The target is an HTH cro/C1-type domain-containing protein from Actinomycetota, or possibly one domain of it.

Target sequence: MRWNMRMKAAEAGIWKSTELRRMLAEAGLDISAGKMSGLWTGTPTTIRLDDLDVICFVLGCTPADLLICEPEAVAARKPATKTTANARTASSGRRRTPGRSRSQPPA

Starting minibinder: SSAFAERFARLLEETGDPDEAADRAAEQASREERRFTMRDMVEVMLERGFSREELVRRFAARMGVTDESQLALLRRRMDEILEEIRRRRQ

Predicted structure:
Amino acid sequence: MRWNMRMKAAEAGIWKSTELRRMLAEAGLDISAGKMSGLWTGTPTTIRLDDLDVICFVLGCTPADLLICEPEAVAARKPATKTTANARTASSGRRRTPGRSRSQPPA
Amino acid sequence: SSAFAERFARLLEETGDPDEAADRAAEQASREERRFTMRDMVEVMLERGFSREELVRRFAARMGVTDESQLALLRRRMDEILEEIRRRRQ
């Protein structure tokens, strides 16, 4: 999944994260400058649906415009990659649960 | 083309700098009016002979794009915009 917010902002004539942050606040989504910078420069691992709804409203777009599916990448992953990736992220003694994100240390 | 695009084109001719021209054009525009969009800038810059590579580089800088996944989205969208512009000029 690719995060496309900066592109949709540019298409709406919004060129700076501070400008978008102000417009989001006016529409009822008040987030810190740091969180806004993370959304602007990076890719969120999670997003609240309420927040996504305000972002779509301000940018005049849909969730599909912001969340670009990558079906070829998904088809290529196959179940085997999940097992290998989980083993790498557990640095020592497994956190032993399928929710391996619990044991956050990178391998 | 719009009044905002014409303002950007004048400022681009005066400054020779698309980023300065865009900043000045945006300062002169009302917030309640149509904002000067990426597509508007691309149309004007293309008419001034900016290459696709120059467009991607300058928009990456203006948007603060710093990683490859975001740069890939910019390149893909730029190609779509350029194709749309080419079709309109037919």

All structures and outcomes below were predicted by a structural model, and none was verified by measurement.

The first variant made the substitution L73F in binder helix 5, where the leucine lay against target R2 and N4. With L73F, predicted binding weakened. The complex could not be modelled reliably, but a rigid ring may have fitted this spot poorly.

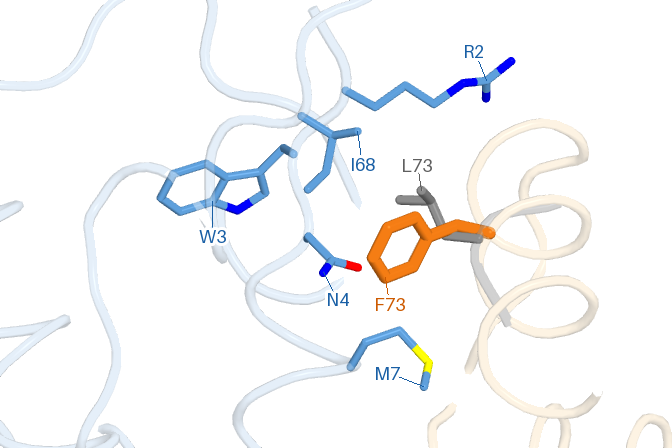
L73F overlaid on the earlier pose, with the old side chain gray, the new one orange, and target residues, including R2, N4 and I68, blue. These views use one predicted model apiece and draw its polar contacts as dashes; only those that persist from model to model count as bonds in the text.

M63K replaced a helix 4 methionine that touched target R6, M7, A10 and W15 and made a backbone hydrogen bond to R6. This variant was predicted to bind less avidly than the current lead, still the starting design. Its placement was uncertain, though a positive charge probably suited neither the nonpolar patch nor nearby R6.

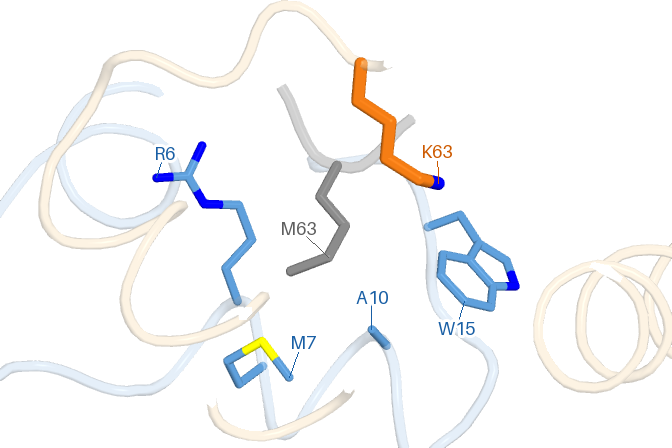
M63K overlaid on the earlier pose, with target R6, M7, A10 and W15.

M63R+L74V changed the same methionine along with a helix 5 leucine that rested on target M7. The modelled interface was plausibly less stable, and no dependable pose emerged. Positive charge at 63 may again have been responsible, but the shorter side chain at 74 could also have contributed.

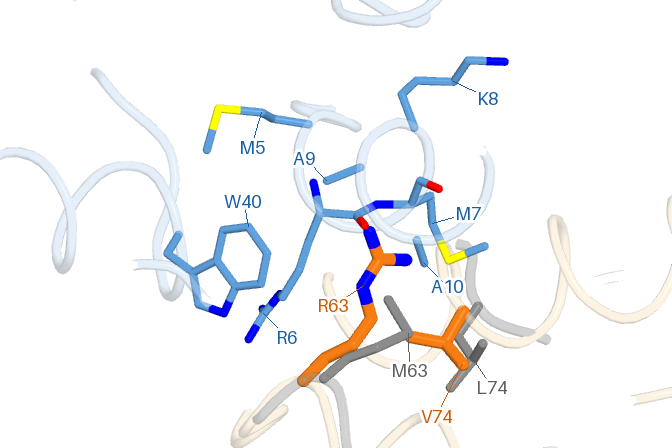
M63R+L74V overlaid on the earlier pose, around target R6, M7 and A10.

R35M+M41T altered a loop arginine, which touched target G13 and formed a salt bridge with E19 close to R22, and a helix 3 methionine lying on target W15. With this pair, predicted binding held steady, and neither substitution was kept. The new contacts were unresolved, leaving the tolerance unexplained.

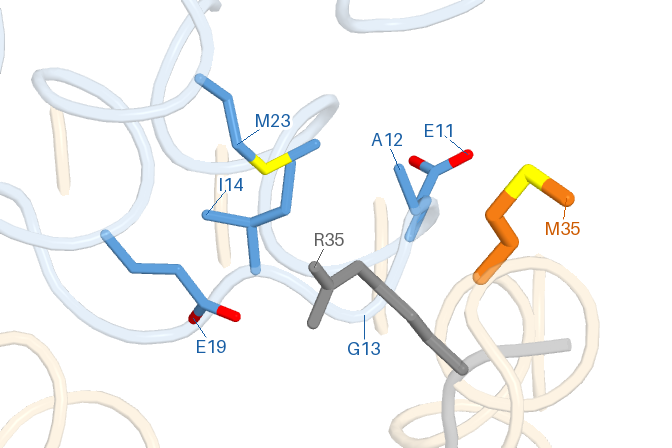
R35M overlaid on the earlier pose, near target G13, E19 and M23.

Q70E replaced a helix 5 glutamine that hydrogen-bonded to the backbone of target W3. The variant was expected to bind about as well as the current lead and was set aside. The glutamate formed salt bridges with target R2 and R6, while binder M63 lost target W15 and binder V65 lost target R6, so gains and losses may have cancelled.

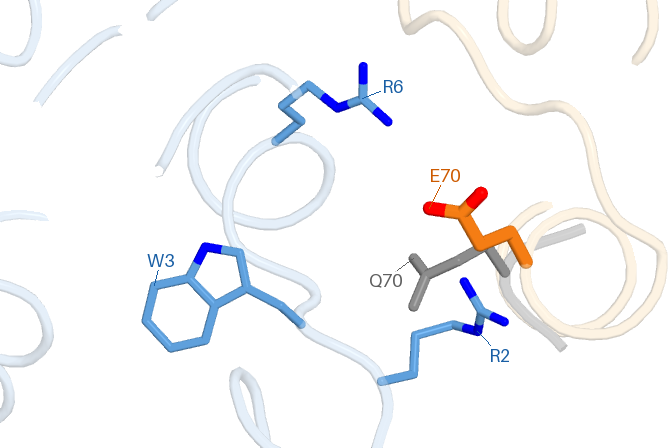
Q70E with target R2, W3 and R6, the old binder overlaid on the new pose.

R31E+V65D changed a helix 2 arginine with no lasting target contact and a loop valine that leaned on target R6. The predicted interface was plausibly as stable as before, so the lead stayed. Neither new carboxylate engaged the target steadily. Binder L73 reached target I68, perhaps offsetting the contacts that binder M63 and G64 lost with target A10, W15 and R6.

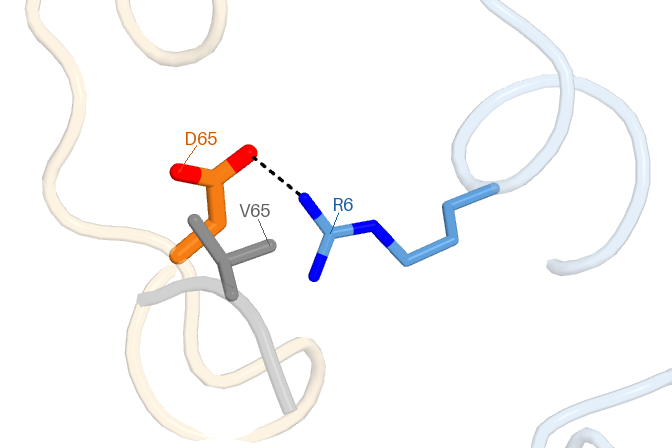
V65D with target R6.

G64Q added a side chain to a loop glycine whose backbone hydrogen-bonded to target R6. With G64Q, computed binding was about unchanged, and the glycine was retained. The new geometry was uncertain, but glycine did not appear essential here.

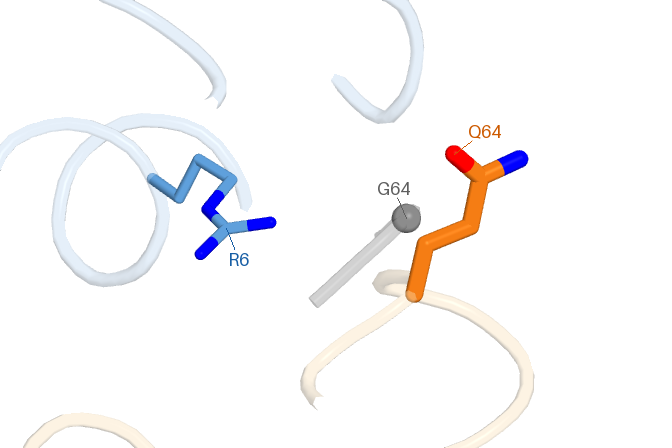
G64Q with target R6.

M63L returned to the methionine lying across target R6, M7, A10 and W15. This variant was expected to bind more avidly and became the current lead. The pose shifted, leaving the leucine against R6 and M7 without the old backbone hydrogen bond. Binder T37 reached target G13, the backbone of binder R62 bonded to target R6, and binder D67 formed a salt bridge with target R2. Meanwhile, binder M38 left target M7, and binder G64 and V65 left target R6. Leucine probably preserved the nonpolar character that lysine and arginine lacked while letting the binder settle differently.

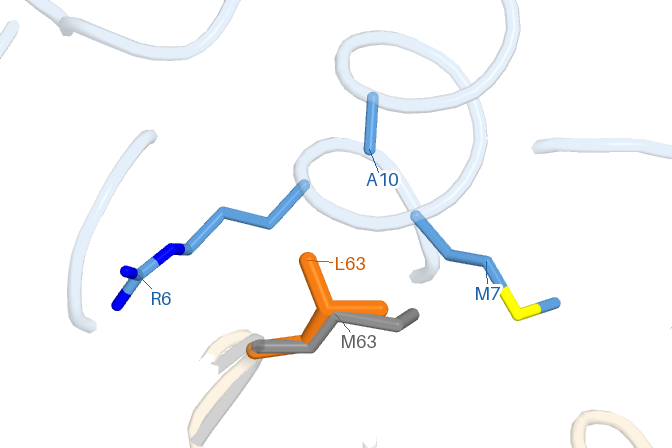
M63L with target R6, M7 and A10, the old binder overlaid on the new pose.

T37L+L73M changed a loop threonine touching target E11 and G13, and the helix 5 leucine that now met target I68. The modelled interface was plausibly less stable. No trustworthy pose was obtained, though leucine at 37 may have crowded the loop.

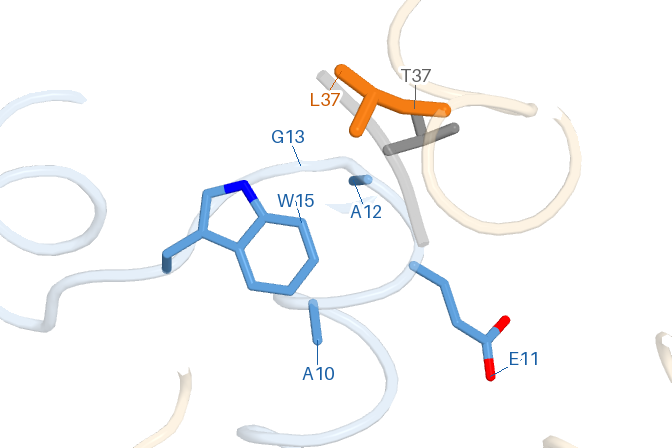
T37L near target E11, A12 and G13.

R35Y replaced the arginine that lay along target G13, E19 and M23 and paired with the charge of E19. With R35Y, predicted binding weakened, and the new contacts could not be established. Losing the salt bridge may have mattered, but R35M had been tolerated alongside M41T, so the bulky ring or the shifted pose may also have played a part.

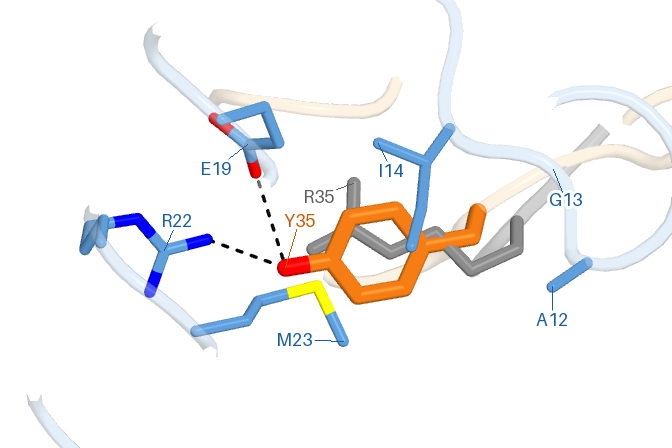
R35Y near target G13, E19, R22 and M23.

D67E+L73M altered the loop aspartate that paired with target R2 near target E70, and the leucine on target I68. The variant was predicted to bind about as well as the current lead and was not adopted. Both the salt bridge and the I68 contact survived these conservative substitutions, which pointed to T37L as the likelier cause of the T37L+L73M setback.

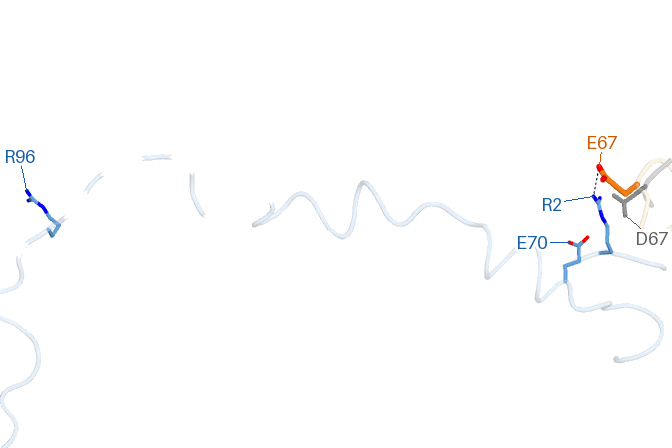
D67E with target R2, E70 and R96.

M38Q+R77K changed two neighbours of target E11. Binder M38, in helix 3, packed against target A10 and E11 and shared a backbone hydrogen bond with A10, while binder R77, in helix 5, formed a salt bridge with E11. The interface was predicted to be far less stable, and its geometry was unclear. A polar amide at 38 or a shorter reach at 77 could each have been costly.

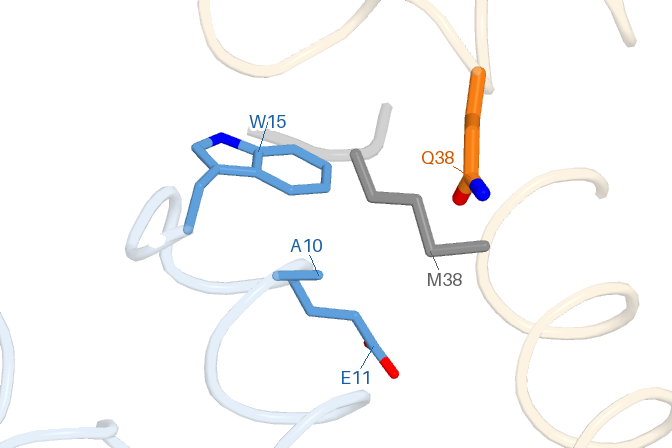
M38Q overlaid on the earlier pose, with target A10, E11 and W15.

A26V enlarged a helix 2 alanine that had no consistent contact with the target. With A26V, predicted binding improved, and the substitution joined M63L in the current lead. The valine reached target W15, and binder S69 gained a hydrogen bond to target R2. The extra methyl groups probably filled out the nonpolar pocket around the tryptophan.

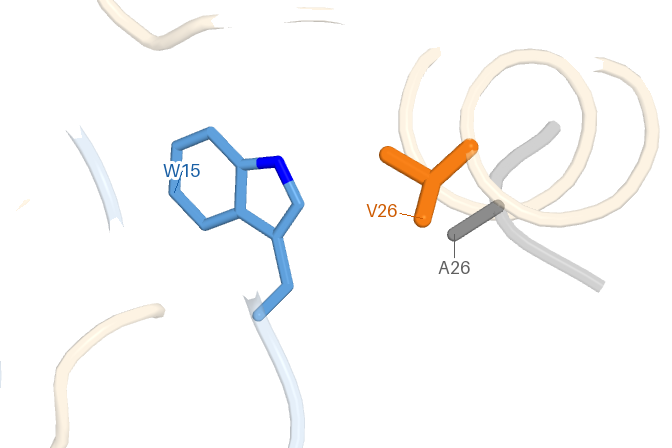
A26V with target W15.

L63F+R77L replaced two residues that touched target M7, the arginine also holding its salt bridge with target E11. This variant was expected to bind far less avidly than the current lead. It could not be placed with confidence. Leucine could not pair with E11, and phenylalanine may have been too large at 63, but the two effects were not separated.

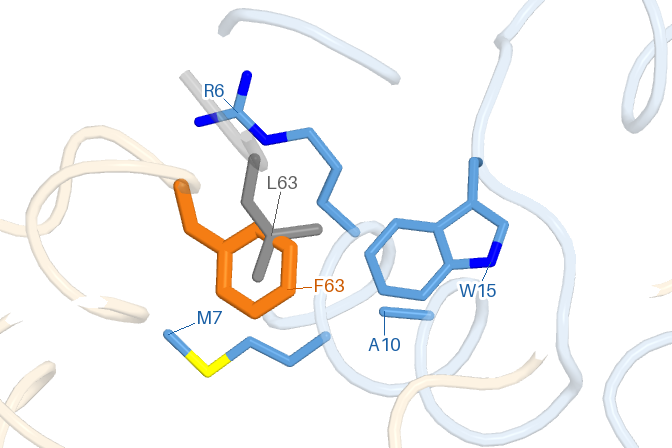
L63F with target R6, M7, A10 and W15.

R62K exchanged a helix 4 arginine that lay against target W15. The computed interface was plausibly as stable as before, and the arginine stayed. Lysine kept the W15 contact and made a backbone hydrogen bond to target R6, suggesting that either long, positive side chain could flank the ring.

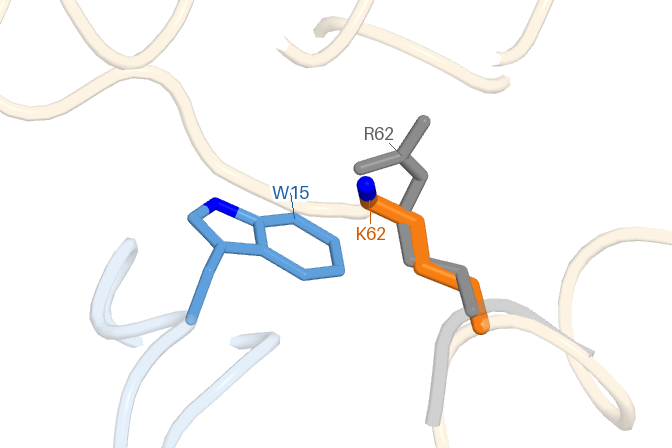
R62K with target W15.

E33G+S69G removed the side chains of a loop glutamate without a steady target partner and the helix 5 serine bonded to target R2. With both glycines, predicted binding improved, and the pair was carried forward. G33 still made no lasting contact, and G69 only grazed R2. Elsewhere, binder L63 regained target R6, and binder Q70 bonded to the backbone of target W3. Added flexibility may have eased the fit, though neither substitution could be credited alone.

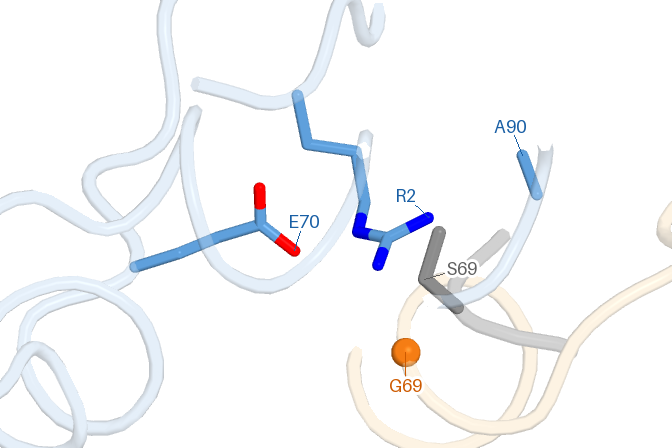
S69G with target R2, E70 and A90.

T37Q+M38I changed the threonine on target E11 and G13 and the adjacent methionine, which by now touched target A10, E11 and W15. The variant was predicted to bind much less avidly than the current lead and gave no reliable pose. Branched isoleucine may have disturbed the backbone hydrogen bond to A10, or glutamine may have been too large at 37.

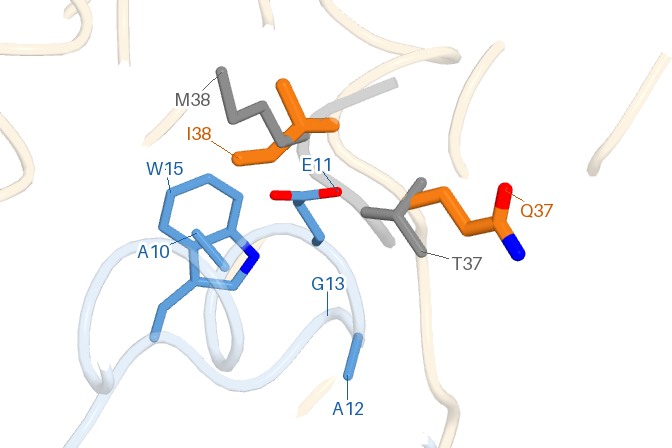
T37Q+M38I overlaid on the earlier pose, near target A10, E11, G13 and W15.

R48A trimmed a helix 3 arginine that made no steady contact with the target. The modelled interface was plausibly more stable, and the substitution was kept. The alanine made no steady contact either, while binder L63 traded its packing against target R6 for a backbone hydrogen bond to it. These small changes did not clearly explain the gain.

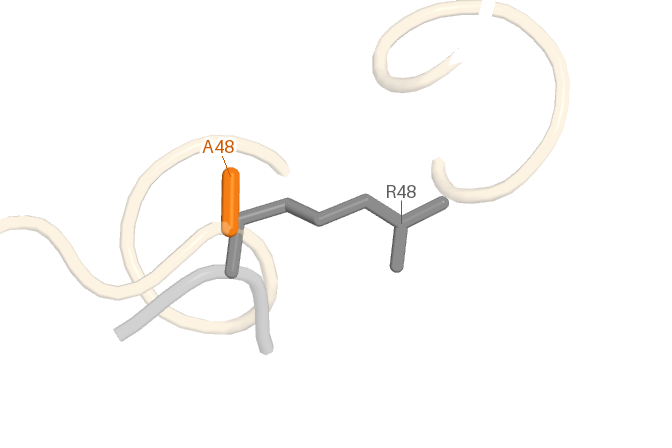
R48A, with no target residue close enough to be drawn.

The best design overall was A26V+E33G+R48A+M63L+S69G. It was predicted to bind far better than the starting design, and its interface was modelled with confidence.

Final sequence: SSAFAERFARLLEETGDPDEAADRAVEQASREGRRFTMRDMVEVMLEAGFSREELVRRFAARLGVTDEGQLALLRRRMDEILEEIRRRRQ

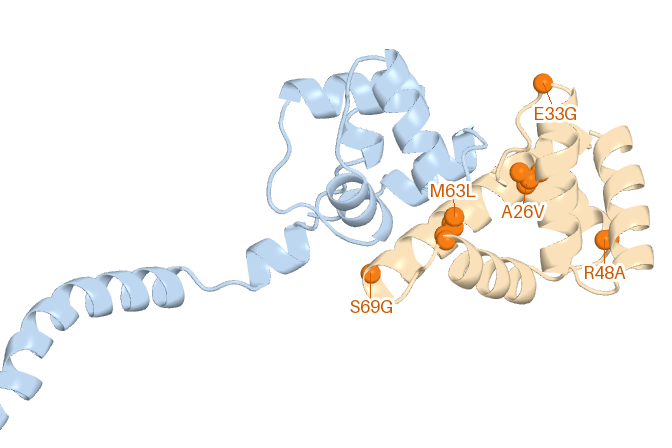
The final complex, with the target pale blue, the binder pale orange and the side chains that differ from the start as orange spheres.

The predictions favored a binder that surrounded target W15 with nonpolar side chains at V26, M38, M41 and F59, flanked by arginine or lysine at 62. Against target M7, leucine was the best residue tried at binder position 63. Backbone hydrogen bonds ran from binder F36 to target W15, from binder M38 to target A10, and from binder R62 and L63 to target R6. Complementary charges bordered this core, with binder R77 facing target E11, binder R35 facing target E19, and either acidic residue at 67 facing target R2. Leucine or methionine suited position 73 beside target I68, and small residues were favored at 48 and, as a pair, at 33 and 69.

The predictions argued against positive charge at binder position 63, the aromatic substitutions tried at 35 and 73, and probably larger residues at 37. Extra acidic residues at 65 and 70 brought no net gain. Every large predicted loss involved M38 or R77, always in a double substitution, so their individual importance remained unproven, but keeping methionine at 38 and arginine at 77 was the best-supported choice.